# Fitting a helical minibinder to a MoaD/ThiS family protein

How do you cover an oily patch when charged side chains line its edges? That is the problem posed by this MoaD/ThiS family protein from a Nitrospirota bacterium, whose strands expose hydrophobic residues beside polar loops.

Target sequence: MSVIVLIPAVFQNITGYKEKIECSSGSILDIINQLEGAFPGISEKLVEHGNIKKFINIYINDKDIRFLSRQNTVAKDGDIIMIIPAVSEG

Starting 90-residue minibinder: QEEEEEEEAAAEEEDEDEDDEDDKEIRAIFRIFDAVLAQLPPDNIDEYRAIYRFFVDFGTSNVKSPKRKRAIKRRLKRLYDEHVRAALAQ

Modelled complex:
Amino acid sequence: MSVIVLIPAVFQNITGYKEKIECSSGSILDIINQLEGAFPGISEKLVEHGNIKKFINIYINDKDIRFLSRQNTVAKDGDIIMIIPAVSEG
Amino acid sequence: QEEEEEEEAAAEEEDEDEDDEDDKEIRAIFRIFDAVLAQLPPDNIDEYRAIYRFFVDFGTSNVKSPKRKRAIKRRLKRLYDEHVRAALAQ
């Protein structure tokens, strides 16, 4: 069972310039751990002390996980996850 | 006028060979973009522009066809203009 993670350009140097990565379904934190196992260094861009960094927004399909269970939100088979780094300096 | 003729001709020539895999991801990007803009307060127009630039870069960075890049940019611009117009009309 799998989900697709869409990787923003700012992190693609870590993923070998792959824009999408297939992961096993699970919580957002589980998925980030899968990404770290395949691409060392990526979780340091996304997570701080077990929490999603406040400058990182994550969507499961068209829903913001901040209004769900945050990093504990479970992504199901067929979900598309998009990682959006904060675009504002203001 | 020229944009319509160019886009129409390119779409007819390219649409004959379409496969759905890339289209699913592009449609997801459009839905996420629309959802992100819908959440913005109407008095923060600068953030609308910043998000537009992020999604243009993200949605076209791994697109090979110049015709598809232009089509993606046009669709994102159309969504952007609709949201900005609605925000300014309040």

All structures and binding changes here are computed, and none is confirmed by measurement. Every mutation is in the binder, and each variant is compared with the parent, the best design so far.

## Helix 2 and the target's strands

What happens with Lys24 to Arg, Glu25 to Ile and Ala35 to Lys? Glu25 forms a salt bridge with target Lys20, Ala35 grazes target Asp62, and Lys24 has no steady partner.

Result: Predicted binding is stronger, and this variant becomes the parent. Arg24 rests on target Ile80, Ile25 on Leu6 and Ile80, and Lys35 gains a salt bridge and backbone hydrogen bond to Asp62. Both hydrophobic coverage and charge pairing may contribute.

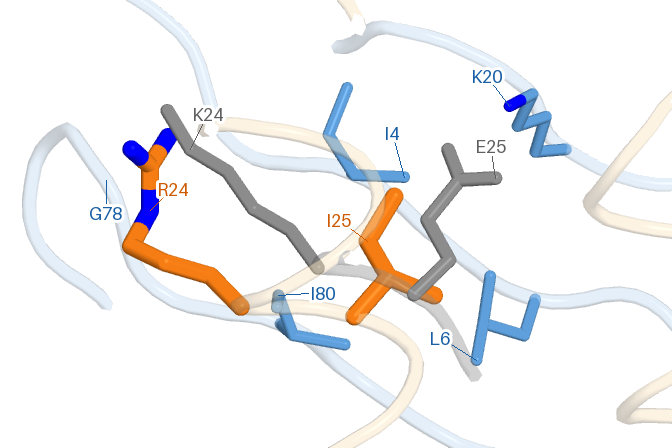
Binder Glu25 to Ile and Lys24 to Arg near target Leu6, Lys20 and Ile80, with old side chains gray, new ones orange and target residues blue. Each close-up shows one of several predicted models, with close polar atoms joined by dashes; the description keeps to bonds found in a majority of the models.

What about Ala28 to Met with Asn44 to Val? Ala28 touches target Ile80, while Asn44 makes no lasting contact.

Result: The pair is predicted to be harmless but no help, so the parent stays. Met28 also reaches target Asn61 and Asp62, polar neighbors that may offer little reward. Val44 finds no partner.

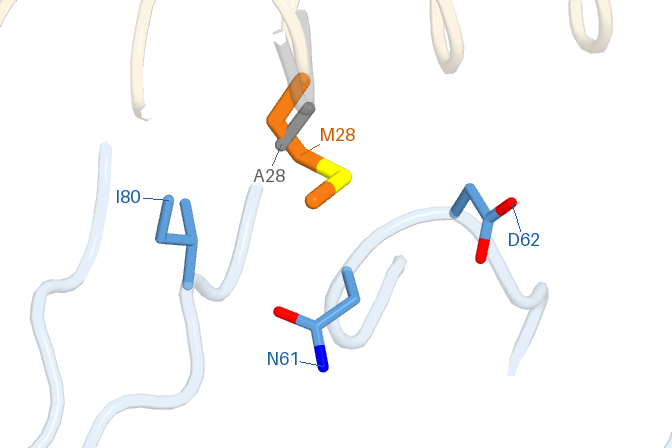
Binder Ala28 to Met beside target Asn61, Asp62 and Ile80.

How do Arg24 to Glu and Ile29 to Val fare? The old residues lie against target Ile80 and Leu6, respectively.

Result: Predicted binding barely moves, and neither is kept. The pose shifts: Glu24 and Ile25 let go of their partners, and Val29 only brushes target Leu6. New contacts, including binder Glu47 hydrogen bonding to target Tyr59, may compensate.

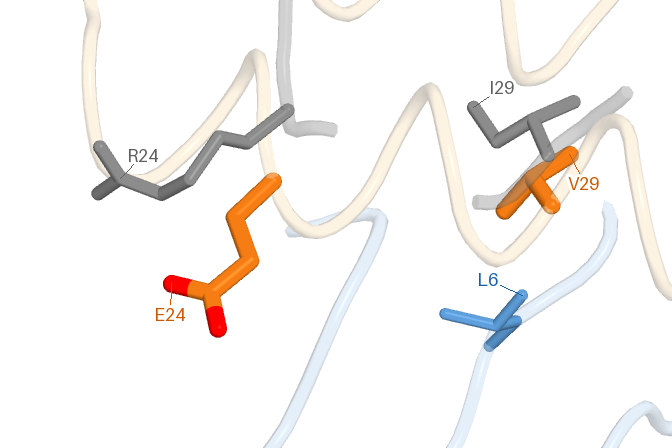
Binder Arg24 to Glu and Ile29 to Val near target Leu6, with parent and variant overlaid.

What follows from Ile25 to Trp and Ile32 to Gly? Ile25 covers target Leu6 and Ile80, and Ile32 meets Tyr59, Asn61 and Met82.

Result: Predicted binding is far weaker, with no reliable pose, so the parent stands. Tryptophan may crowd its site, while glycine removes a packing side chain and tends to loosen helices.

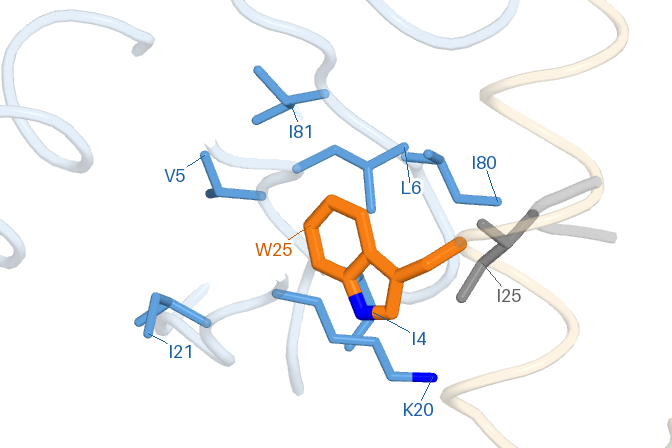
Binder Ile25 to Trp near target Leu6, Lys20 and Ile80, with variant and parent overlaid.

## Helix 3 and the neighboring contacts

What do Val36 to Met, Phe54 to Tyr and Ser61 to Arg do? Val36 touches target Tyr59, Phe54 lies over Pro8, Ile84 and Pro85, and Ser61 skims Glu19.

Result: The trio is predicted to boost binding and carries forward. Met36 extends to target Ile84, Tyr54 trades Pro8 for Val87, and Arg61 makes only glancing contacts. Fuller coverage around Ile84 is a plausible reason, though no mutation is isolated.

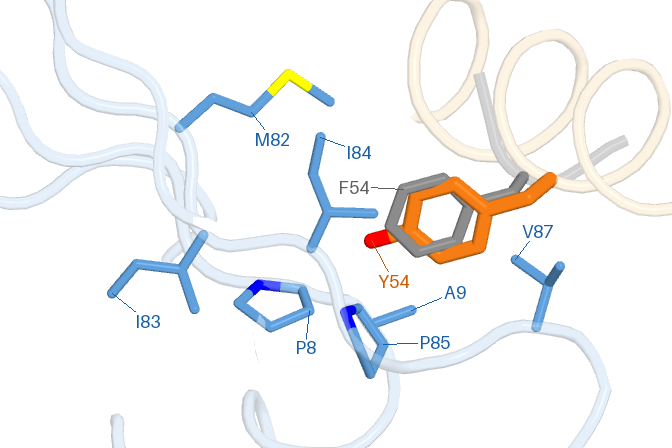
Binder Phe54 to Tyr among target Pro8, Ile84, Pro85 and Val87.

And Glu21 to Tyr with Lys35 to Glu? Glu21 touches target Ile4 and pairs with Lys20. In this parent, Lys35 only grazes target Tyr59 and Asp62.

Result: The predicted effect is neutral, and the parent remains. Tyr21 settles against target Leu6 and Glu19, and Glu35 against Tyr59. That packing may offset the salt bridges to target Lys20 that binder positions 21 and 22 lose.

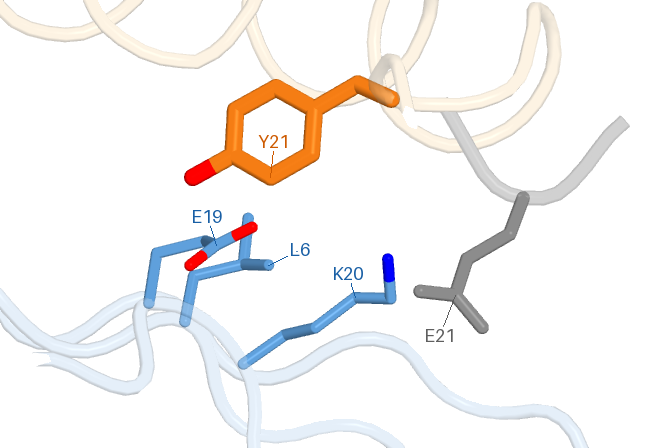
Binder Glu21 to Tyr near target Leu6, Glu19 and Lys20, with parent and variant overlaid.

What comes of Arg31 to Asn and Phe55 to Val? Arg31 leans on target Asp62, and Phe55 on Met82 and Ile84.

Result: These are predicted to be very harmful and are dropped. No trustworthy pose emerges. Valine may be too short to cover the hydrophobic pair, and asparagine gives up a positive charge beside an acid.

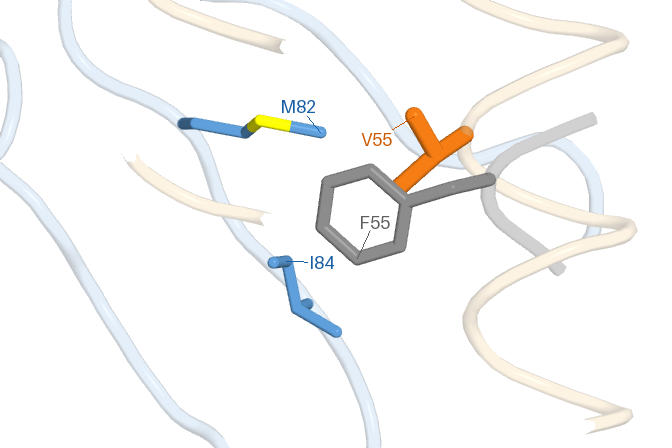
Binder Phe55 to Val beside target Met82 and Ile84.

What if Arg31 to Asn comes with Ala50 to Val and Phe58 to Ile? Arg31 meets target Asp62, Ala50 touches Val87, and Phe58 covers Leu6 and Met82.

Result: Predicted binding is much weaker, leaving the parent in place. Asn31 and Ile58 retain their partners, but Val50 and Tyr54 lose target Val87. Asn31 is a suspect because it appears in both this variant and the previous one, though never alone.

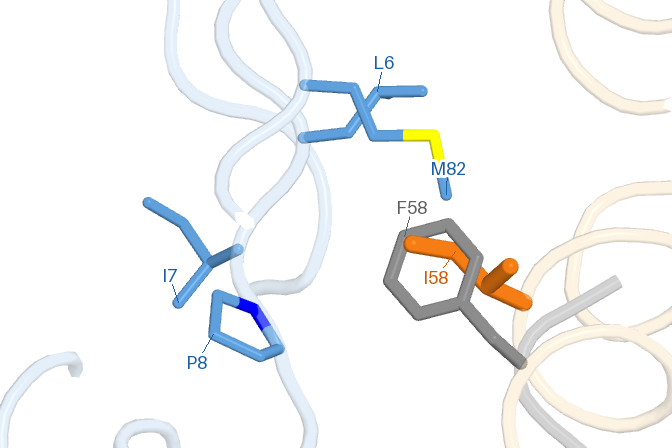
Binder Phe58 to Ile near target Leu6, Pro8 and Met82.

## Around target Asn61, Asp62 and Glu19

How about Ala9 to Val and Ala28 to Val? Binder Ala9 has no steady target contact, while Ala28 sits against target Ile80.

Result: The pair is predicted to be helpful and gives the new parent. Val28 adds target Asn61, and binder Lys35 regains its salt bridge to target Asp62. Compact valine may fit here better than methionine, although an indirect effect of Val9, still without a partner, is possible.

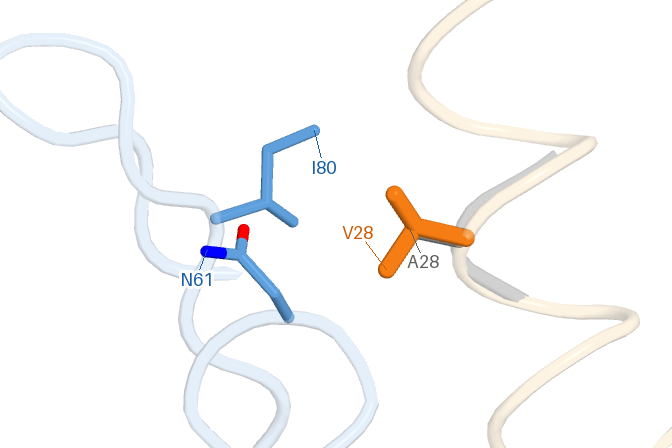
Binder Ala28 to Val beside target Asn61 and Ile80.

What is the effect of Arg31 to Tyr, Glu47 to Arg and Arg61 to Glu? Arg31 contacts target Asp62, Glu47 has no stable partner, and Arg61 brushes target Ala9.

Result: The set is predicted to diminish binding and is not kept. Tyr31 still meets target Asp62, Arg47 and Glu61 make only faint contacts, and binder Ala50 loses target Val87. Removing arginines near the target's acids may matter, but the contacts do not settle it.

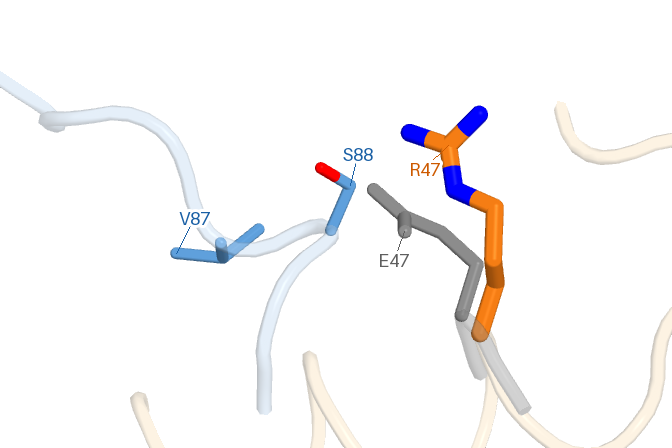
Binder Glu47 to Arg near target Val87 and Ser88.

What happens with Ile29 to Arg and Phe58 to Glu? Both old residues touch target Leu6, and Phe58 also reaches Met82.

Result: Predicted binding is stronger, and both mutations are adopted. Arg29 forms a salt bridge with target Glu19 and lies along Met82. Glu58 hydrogen bonds to the backbone of target Ala9. These pairings seem to outweigh the lost hydrophobic contacts and the like charges of Glu58 and target Glu19.

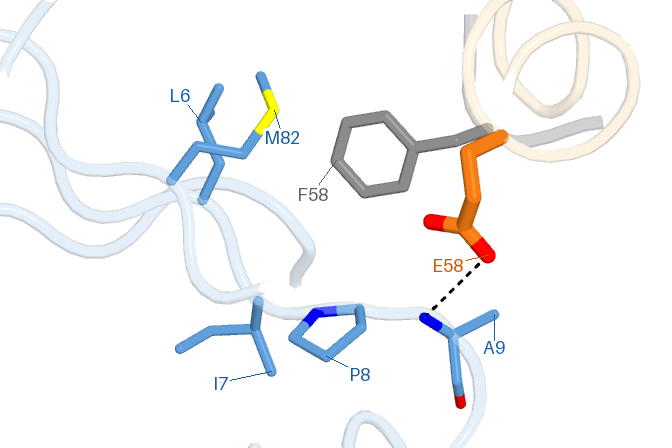
Binder Phe58 to Glu near target Leu6, Ala9 and Met82.

How do Ile32 to Thr and Lys35 to Arg compare? Ile32 contacts target Tyr59, Asn61 and Met82, while Lys35 bonds to the side chain and backbone of target Asp62.

Result: Predicted binding holds level, so the parent stays. Thr32 keeps target Tyr59 and Met82 and hydrogen bonds to the Asn61 backbone. Arg35 preserves the Asp62 bonds and adds Tyr59. Similar branching and charge probably let both stand in.

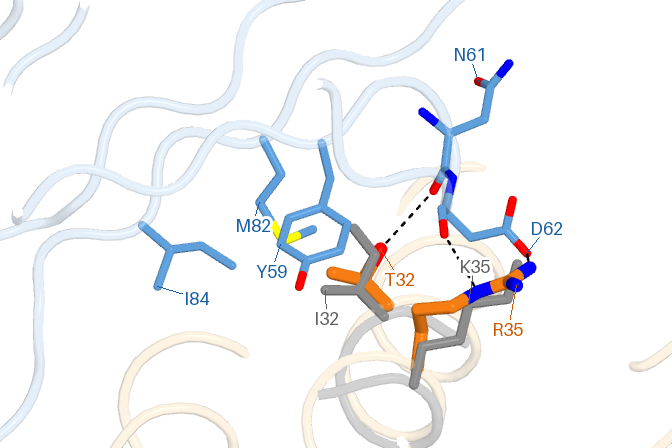
Binder Ile32 to Thr and Lys35 to Arg near target Tyr59, Asn61, Asp62 and Met82.

## The hydrophobic patch and its rim

What about Arg24 to Gly, Ile25 to Arg and Ile51 to Leu? Arg24 touches target Ile80 and hydrogen bonds to the Gly78 backbone. Ile25 meets target Leu6, Lys20 and Ile80, and Ile51 meets Val87.

Result: This variant is predicted to diminish binding sharply and is discarded. Its pose is uncertain. Arginine at 25 may suit neither the oily surface nor target Lys20, though the other mutations could share the blame.

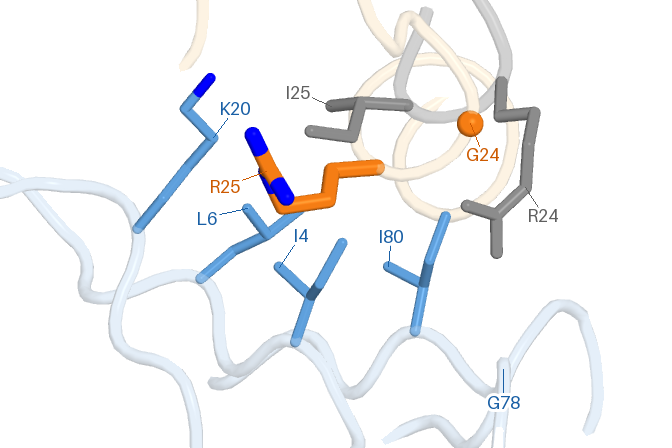
Binder Ile25 to Arg and Arg24 to Gly near target Leu6, Lys20 and Ile80, with variant and parent overlaid.

Where do Glu21 to Leu and Arg24 to Glu lead? Glu21 contacts target Ile4 and Lys20, and Arg24 contacts Gly78 and Ile80.

Result: Predicted binding is essentially unchanged, and neither is retained. Leu21 keeps target Ile4 and Glu24 keeps Ile80, but the salt bridge and hydrogen bond disappear. Such bonds may be worth little at the rim, where water competes.

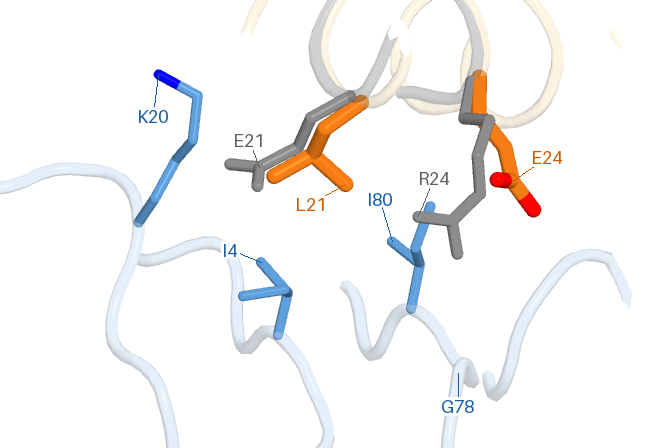
Binder Arg24 to Glu and Glu21 to Leu near target Ile4, Lys20, Gly78 and Ile80.

What do Ile32 to Val and Glu47 to Leu bring? Ile32 sits against target Tyr59, Asn61 and Met82, while Glu47 skims Ser88.

Result: Together they are predicted to boost binding, making this the parent. Val32 keeps target Tyr59 and Met82, Leu47 grazes Val87, and binder Gln39 gains target Phe67. The smaller valine may let the helix settle, but the contacts offer no clear explanation.

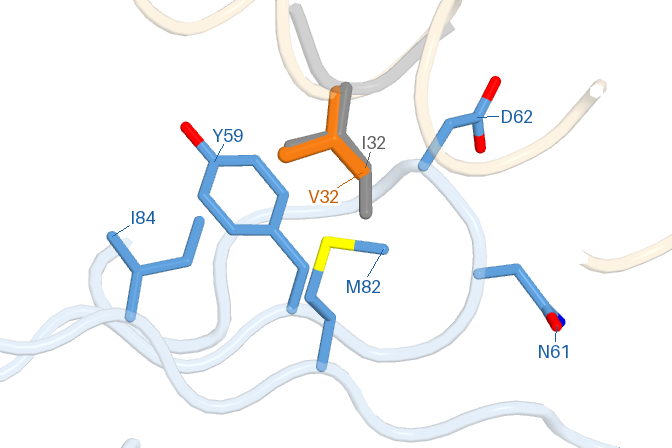
Binder Ile32 to Val near target Tyr59, Asn61 and Met82.

## The binder's periphery

How do Glu18 to Val, Lys77 to Gln and Ala86 to Lys fare? None of these loop and helix 4 residues steadily touches the target.

Result: The mutations are predicted to be harmless, but are not kept. The replacements find no partners either, which likely explains the indifference.

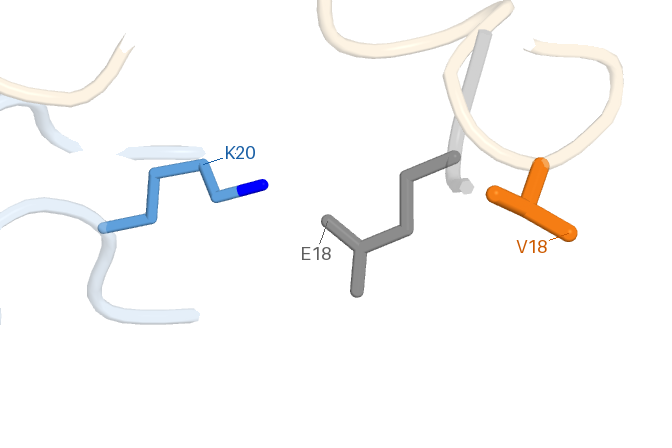
Binder Glu18 to Val, shown with target Lys20.

And Glu18 to Pro with Asp22 to Gly? Glu18 has no regular partner, while Asp22 forms a salt bridge with target Lys20.

Result: Predicted binding stays about the same, as does the parent. Neither new residue holds a contact. The bridge may be dispensable because binder Glu21 also pairs with target Lys20.

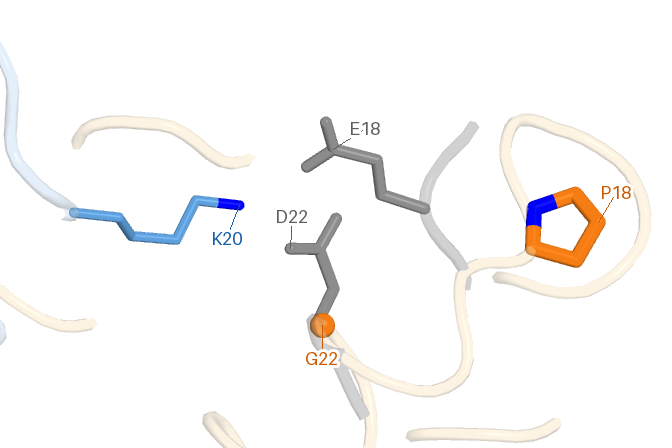
Binder Asp22 to Gly and Glu18 to Pro, shown with target Lys20.

## What this target wants

The best design is the variant that introduced Val32 and Leu47. Its interface is modelled confidently, and its predicted binding is far stronger than the starting design's.

Final sequence: QEEEEEEEVAAEEEDEDEDDEDDRIIRVRFRVFDKMLAQLPPDNIDLYRAIYRYFVDEGTRNVKSPKRKRAIKRRLKRLYDEHVRAALAQ

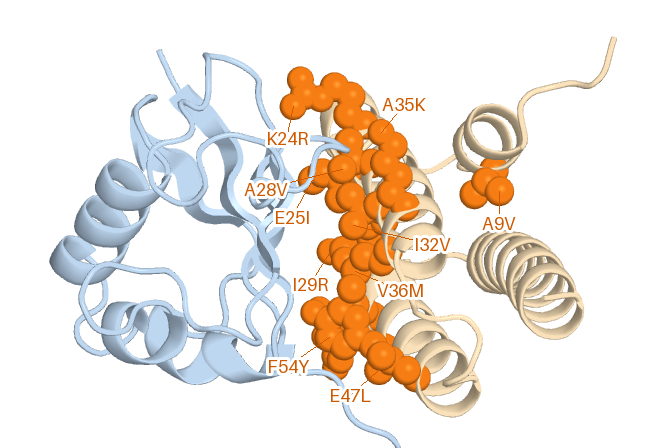
The final complex, with the target pale blue, the binder pale orange and side chains that differ from the start as orange spheres.

The predictions favor compact hydrophobic residues along binder helix 2: Ile25 on target Leu6, Val28 on Ile80, and Val32 on Tyr59 and Met82. Larger side chains, binder Met36, Tyr54 and Phe55, surround target Ile84, while binder Ile51 covers target Val87.

At the edges, they favor binder Arg29 facing target Glu19, binder Arg31 and a lysine or arginine at 35 beside target Asp62, and binder Glu58 reaching the target's Ala9 backbone. Binder positions 18, 21, 22, 77 and 86 look permissive.

The predictions discourage tryptophan or arginine at binder position 25, glycine at 32, asparagine at 31 and valine at 55. Each came with other mutations, so these warnings remain inferences.